# Reshaping a nanobody against a SnoaL-like protein

Our target was a SnoaL-like domain-containing protein, possibly just one domain of it. The site spanned helices, strands and loops, mixing acidic side chains with aromatic rings.

The target sequence: MTNTGAAWLERYVRAWETNDPADIAEVFSEDAVYDYRPDGSDSVTGRDAIAADWAAEGDEPGTWTFEGSVLTESPGLVVVQGITRYPGHADYDNLWVVRLDDDGRATRFTEWCTERAG

The starting binder, a nanobody: EVQLVESGGGLVEAGGSLRLSCVASGLDISKYALAWFRQVPGQEREFVSHIRRRRDIKYYADSVKGRFTISRDNAKNAMYLQMNELKPDDTAVYYCAAAESSGRGYSDPDSYIFWGQGTQVTVSS

Predicted starting complex, target first:
Amino acid sequence: MTNTGAAWLERYVRAWETNDPADIAEVFSEDAVYDYRPDGSDSVTGRDAIAADWAAEGDEPGTWTFEGSVLTESPGLVVVQGITRYPGHADYDNLWVVRLDDDGRATRFTEWCTERAG
Amino acid sequence: EVQLVESGGGLVEAGGSLRLSCVASGLDISKYALAWFRQVPGQEREFVSHIRRRRDIKYYADSVKGRFTISRDNAKNAMYLQMNELKPDDTAVYYCAAAESSGRGYSDPDSYIFWGQGTQVTVSS
């Protein structure tokens, strides 16, 4: 039995730790869409564009922590729930809805990011 | 021409509140990270707060945590700083600033390419 959701999440977190375009490319399909807002008003389309944007905008190593896991999954769909903490600043609840292709790469990634009460 | 214009400063008693606004023209703030800095005459500009371009991830100087809240409204092309529990040590000229870069260097004034002219906040004891 393949744990596709957990494997995808590990690659996402690795890309987040490294901000390396090669690691980011392992997360997304060629025509992937990254939605920073659920309504689609702030989206990046294409693996190359996502990698470039992420590498330029990524969190500095050592400035954040993430505790999250696959909440549920079905074929081609993964939901991740987690908490991102920025020590000394603010913390965020995360809900990610991830559509996967047959190779385990995201074809669409949509995030809800809600600031936690302090 | 890019302009950032601060407003909302003034004189307030210690313990009071003020809300600063920064309205941009010639610049779409949804494409920028934004920050507030403050300056007392004879001192360098001091980092106050930063809000990232994406996800609105927020950072605060230790001296203002829990008292100040940064926010942005992309539809109004504006950024805000809600300042509660004001102290005399908060007296300064407050500047808004914009940067294209990520969250790295967010507390360094040299990371920011557009600046407002500032608004005076004076907190009396």

We never made or assayed these binders; every structure and outcome was computed. Numbering runs sequentially along each chain, without an antibody scheme.

At the start, CDR2 supplied most of the contacts, with others from CDR3 and the framework. Each mutant was built on, and compared with, the best binder so far, our working design.

## Y106M

Y106M in the binder was expected to lower affinity for the target. This CDR3 tyrosine had hydrogen-bonded to the target's H89. Methionine, lacking a hydroxyl, found no lasting contact, and new interactions elsewhere apparently did not compensate.

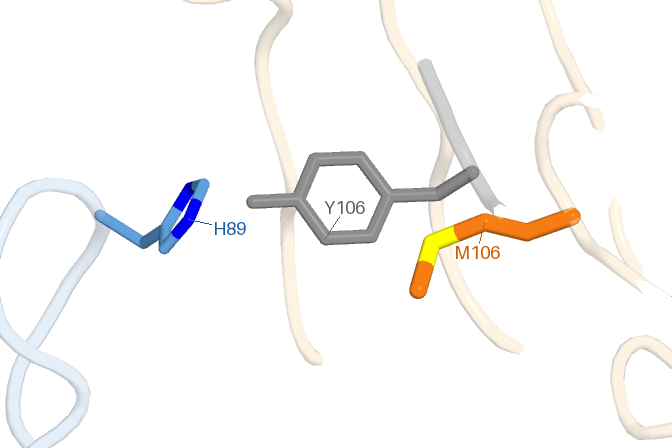
Y106M beside target H89, with the old side chain gray, the new one orange and target residues blue. In every panel, a dashed line is a polar contact in that particular model; only those that persist from model to model count as bonds in the text.

## K58P+E100P+S101T

Predicted affinity after K58P+E100P+S101T was sharply reduced, and the binder could not be placed reliably. In CDR2, K58 had paired with target E115 and made a backbone hydrogen bond to target Y92; the CDR3 residues only grazed target E57. Proline restricts the backbone and lacks an amide hydrogen, but no single change could be blamed.

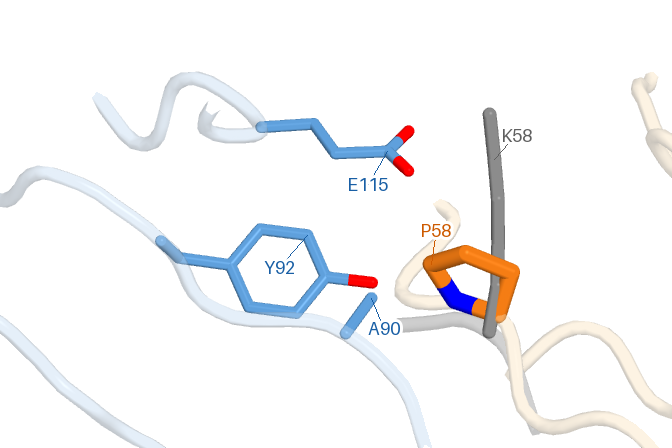
K58P near target A90, Y92 and E115, with the mutant laid onto the earlier design's pose.

## R54I

The R54I mutant was predicted to bind less strongly. In CDR2, arginine had rested against target Y36 and formed salt bridges with target D42 and D53. Isoleucine touched Y36, D53 and E57 but offered no charge, suggesting that contact alone was insufficient in this acidic patch.

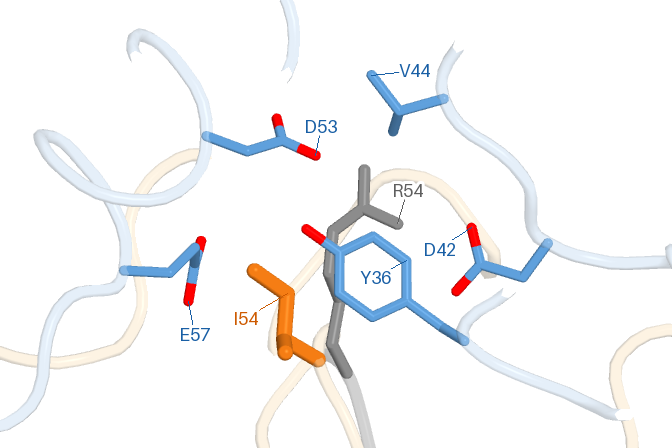
R54I among target Y36, D42, D53 and E57.

## R52K+D56R+S101R

With R52K+D56R+S101R included, the binder was predicted to outbind the working design. K52 preserved the arginine's bonds to target D59 and the backbone of target E57. R56 gave up aspartate's salt bridge with target R37, lying against that like charge and reaching target D42 instead. R101, in CDR3, merely brushed target A56 and E57.

Nearby, the binder's R54 exchanged its salt bridges for a hydrogen bond to target Y34, though they reappeared in later models. Added positive charge may have suited the acidic site, but this mutant could not apportion credit. All three changes were carried forward.

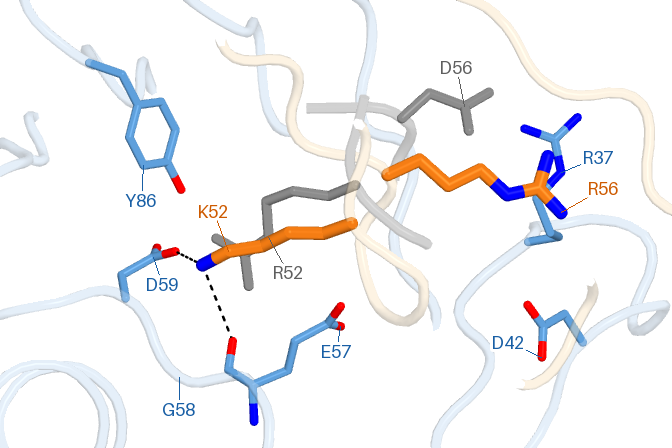
R52K and D56R near target R37, D42, E57 and D59.

## R56K+I57E+Y106E

According to the prediction, R56K+I57E+Y106E made the binder far worse at holding the target, with no trustworthy arrangement of the complex. I57 had nestled against target Y86 and Y92, and Y106 had bonded to target H89. Glutamates plausibly suited neither spot, although their effects could not be separated from that of R56K.

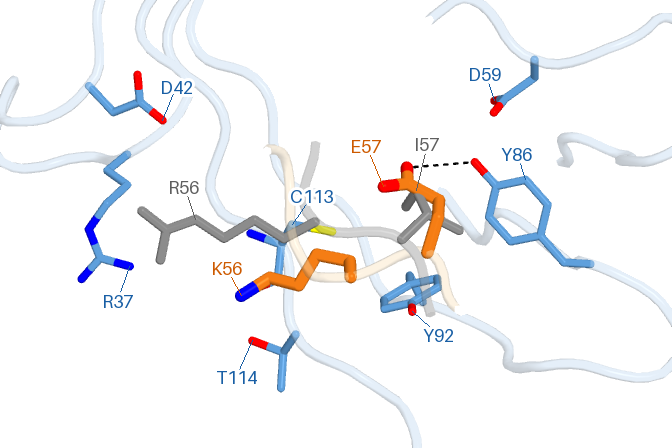
I57E and R56K near target R37, D42, Y86 and Y92.

## R53Q+R55P+I57F

R53Q+R55P+I57F was expected to weaken the complex greatly, and its geometry was left uncertain. These CDR2 changes removed the arginines pairing with target D42, D53, D59 and E111, and put a bulkier group beside target Y86 and Y92. Lost charge, backbone strain or crowding could each have contributed.

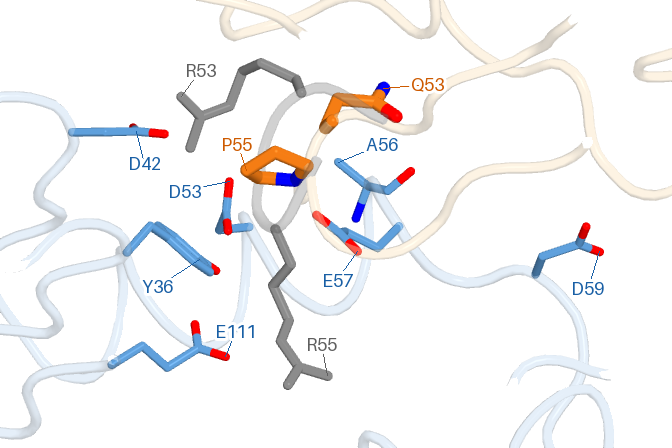
R55P and R53Q near target D42, D53, D59 and E111.

## R104W

R104W was expected to raise affinity for the target. This CDR3 arginine had formed a salt bridge with target E60, whereas tryptophan lay across D59, E60 and P61 of that loop. The framework's K65 also gained a hydrogen bond to the backbone of target H89. Even beside acids, a broad ring seemed more useful here than a charge. R104W joined the working design.

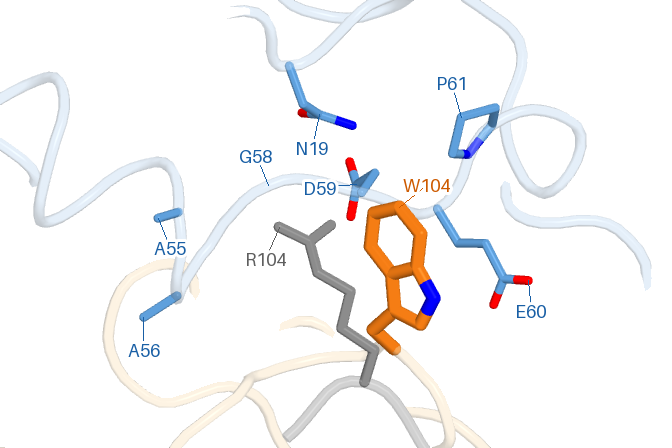
R104W beside target D59, E60 and P61.

## I57R+Y59R+R101M

Modelled affinity after I57R+Y59R+R101M fell steeply. R57 and R59 kept their predecessors' aromatic neighbours and added salt bridges to target E111 and D59, respectively, while M101 still touched target A56. However, the binder's K65 lost hold of target H89. The new ion pairs may not have repaid the cost of stripping water from those charges.

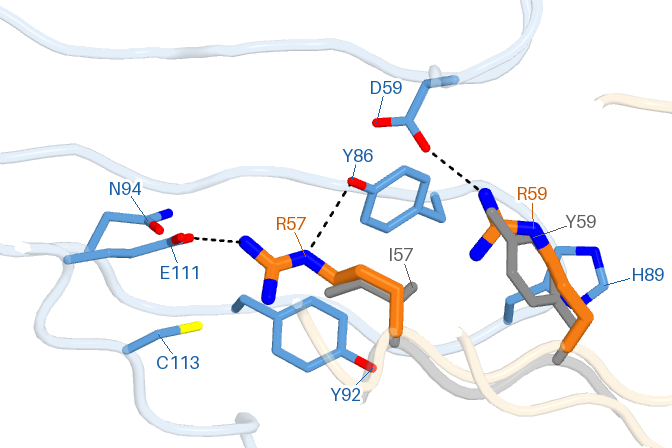
I57R and Y59R among target D59, Y86, H89, Y92 and E111.

## K58M

The K58M mutant was predicted to bind less tightly. Methionine kept the backbone hydrogen bond to target Y92 but lost the contact and salt bridge with target E115. Since the side chains are similar in length, the missing charge was the likely cause.

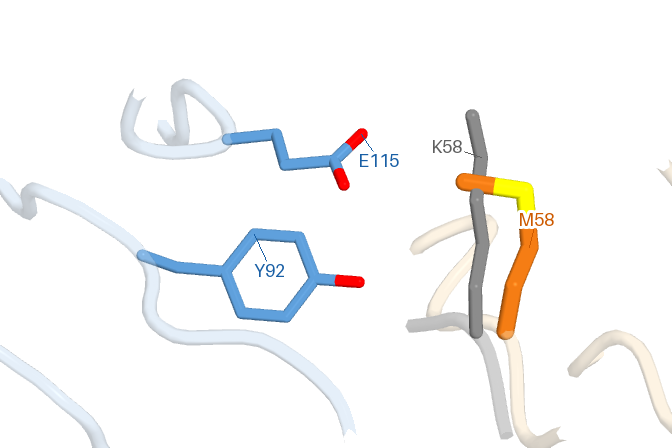
K58M beside target Y92 and E115.

## Y59R

Carrying Y59R alone, the binder was predicted to fall far behind the working design. The CDR2 tyrosine had leaned on target Y86 and H89. Arginine retained H89 and paired with target D59, but let go of Y86. This change sufficed for a large loss, suggesting that an aromatic ring suited the spot better than a flexible cation.

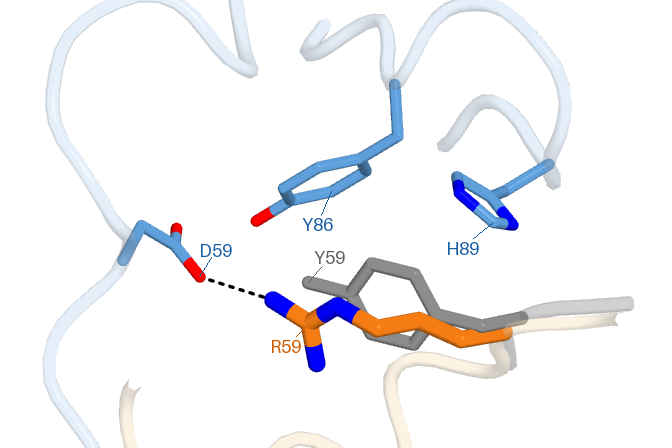
Y59R near target D59, Y86 and H89.

## K52W+R54N+W104N

By prediction, K52W+R54N+W104N left the binder much worse at holding the target, without a dependable binding mode. It removed the charges facing target D42, D53 and D59, along with the ring covering target D59 through P61. Any of these losses might have mattered.

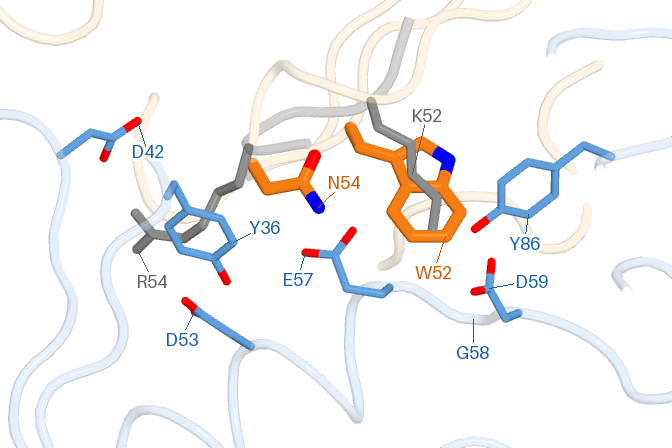
R54N and K52W near target D42, D53, E57 and D59.

## R53Y+R54K+Y59F

R53Y+R54K+Y59F was expected to weaken the complex. F59 preserved the contacts with target Y86 and H89. Y53 touched target E57 but could not form arginine's salt bridges, and K54 paired with target D42 but no longer D53. The binder's R55 also lost its bridge to target E111. Poorer charge pairing was a plausible explanation.

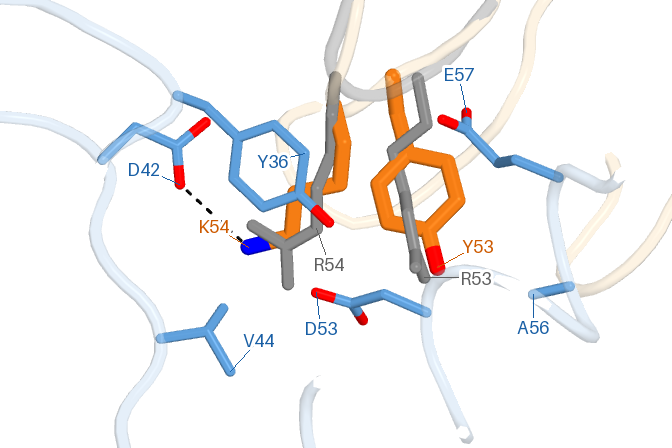
R54K and R53Y near target Y36, D42, D53 and E57.

## R56D

R56D was expected to lower affinity substantially. Restoring the original aspartate replaced a like-charge contact with a salt bridge to target R37, which looked attractive locally. Yet the binder's R54 lost contacts with target D53 and E57. Perhaps the site's overall acidity, or the seating of CDR2, outweighed that ion pair.

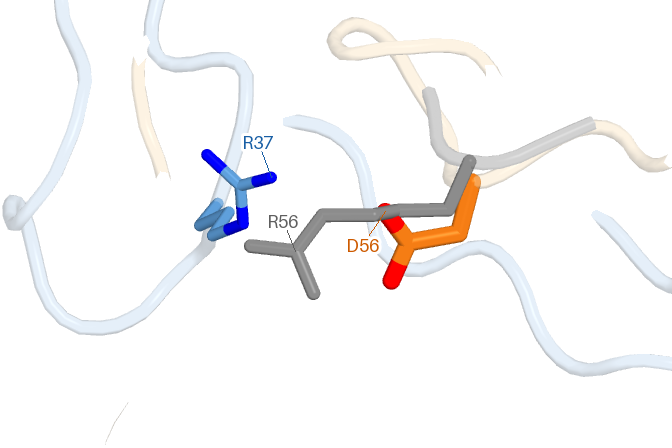
R56D beside target R37.

## R53K+W104R+Y106L

Computed affinity after R53K+W104R+Y106L was greatly reduced. K53 kept the salt bridge to target D53, though not to E57. R104 scarcely reached target E60, and L106 lost target H89. Losing both CDR3 rings fitted the earlier single changes, although the lysine's share remained unknown.

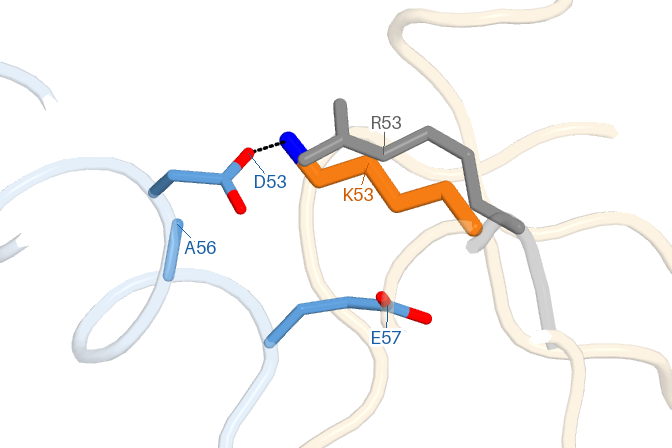
R53K near target D53, A56 and E57.

## Y59G

The Y59G mutant was expected to bind far less strongly, and no convincing complex emerged. Glycine left no side chain to meet target Y86 and H89, and may also have loosened the backbone. As with Y59R, the ring appeared hard to spare.

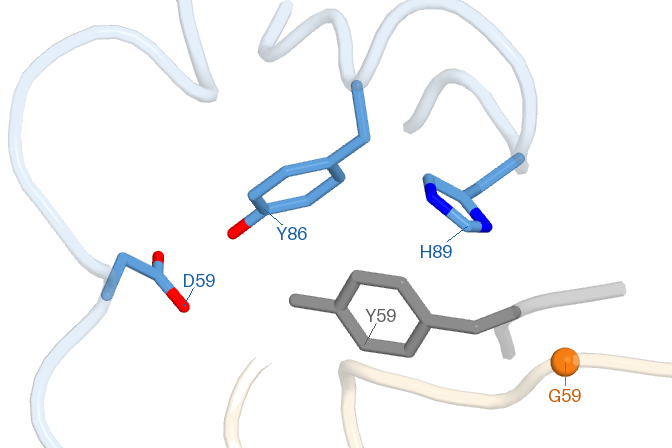
Y59G near target D59, Y86 and H89.

## Y106R

With Y106R, the binder was predicted to underperform the working design. Arginine formed a salt bridge with target E60 but abandoned tyrosine's hydrogen bond and close contact with target H89. Together with Y106M, this suggested that engaging the histidine was what counted here.

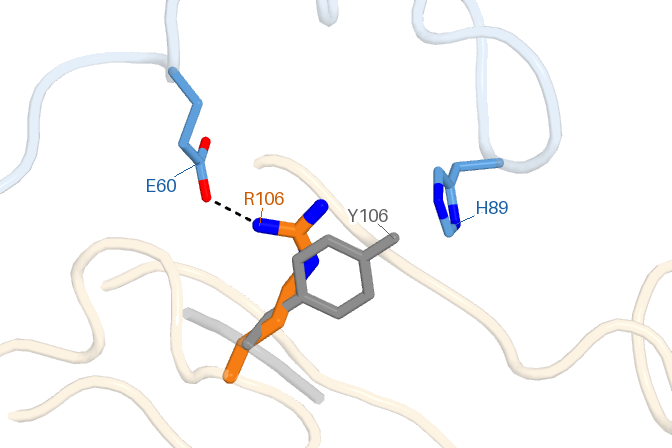
Y106R near target E60 and H89.

## R54V

According to the prediction, R54V made the binder far worse at holding the target. Valine still touched target Y36 and E57, but lost the salt bridges with D42 and D53 and the backbone hydrogen bond to E57. Like isoleucine, it apparently could not replace a long, charged side chain.

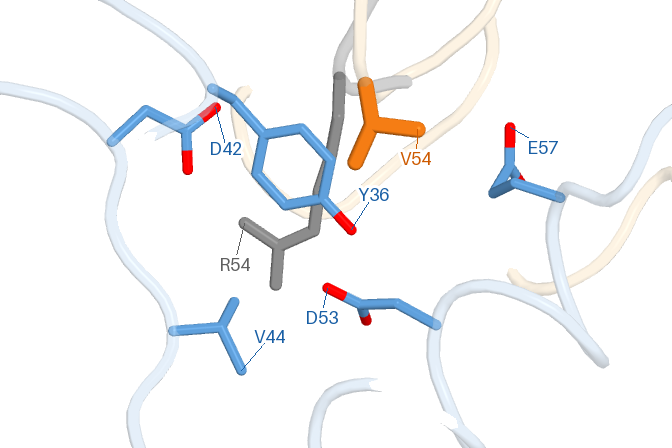
R54V among target Y36, D42, D53 and E57.

## What this target wants

The best design carried R52K+D56R+S101R+R104W. Its predicted binding was far better than that of the starting nanobody, with moderate confidence in the modelled interface.

The final sequence: EVQLVESGGGLVEAGGSLRLSCVASGLDISKYALAWFRQVPGQEREFVSHIKRRRRIKYYADSVKGRFTISRDNAKNAMYLQMNELKPDDTAVYYCAAAERSGWGYSDPDSYIFWGQGTQVTVSS

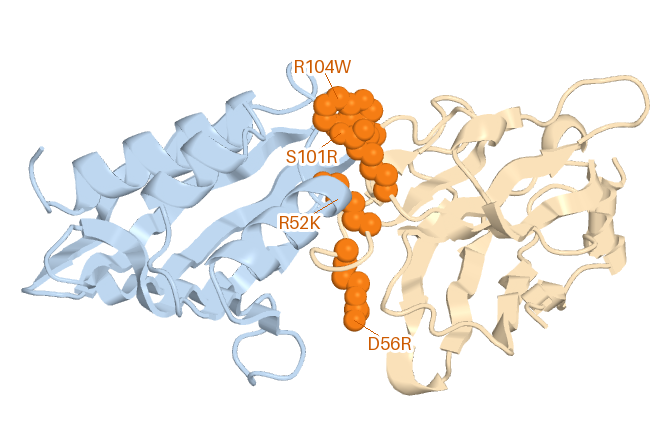
The final complex, with the target pale blue, the binder pale orange and side chains differing from the start as orange spheres.

The predictions favored a positively charged CDR2. The binder's K52 met target D59, R53 and R54 addressed the acidic patch around target D53, R55 paired with target E111, and K58 with target E115. Single changes supported arginine at binder positions 54 and 56 and lysine at 58; the others were changed only in combination.

Alongside those charges, the predictions favored rings: the binder's Y59 against target Y86 and H89, W104 across target D59 through P61, and Y106 bonded to target H89. Nonpolar I57 sat against target Y86 and Y92, while framework residues Y60 and K65 also held target H89.

They disfavored aliphatic replacements at binder positions 54 and 58, aspartate at 56, and giving up those rings. Even on this acidic target, a new salt bridge was a poor trade in the models when it cost a well-placed aromatic side chain.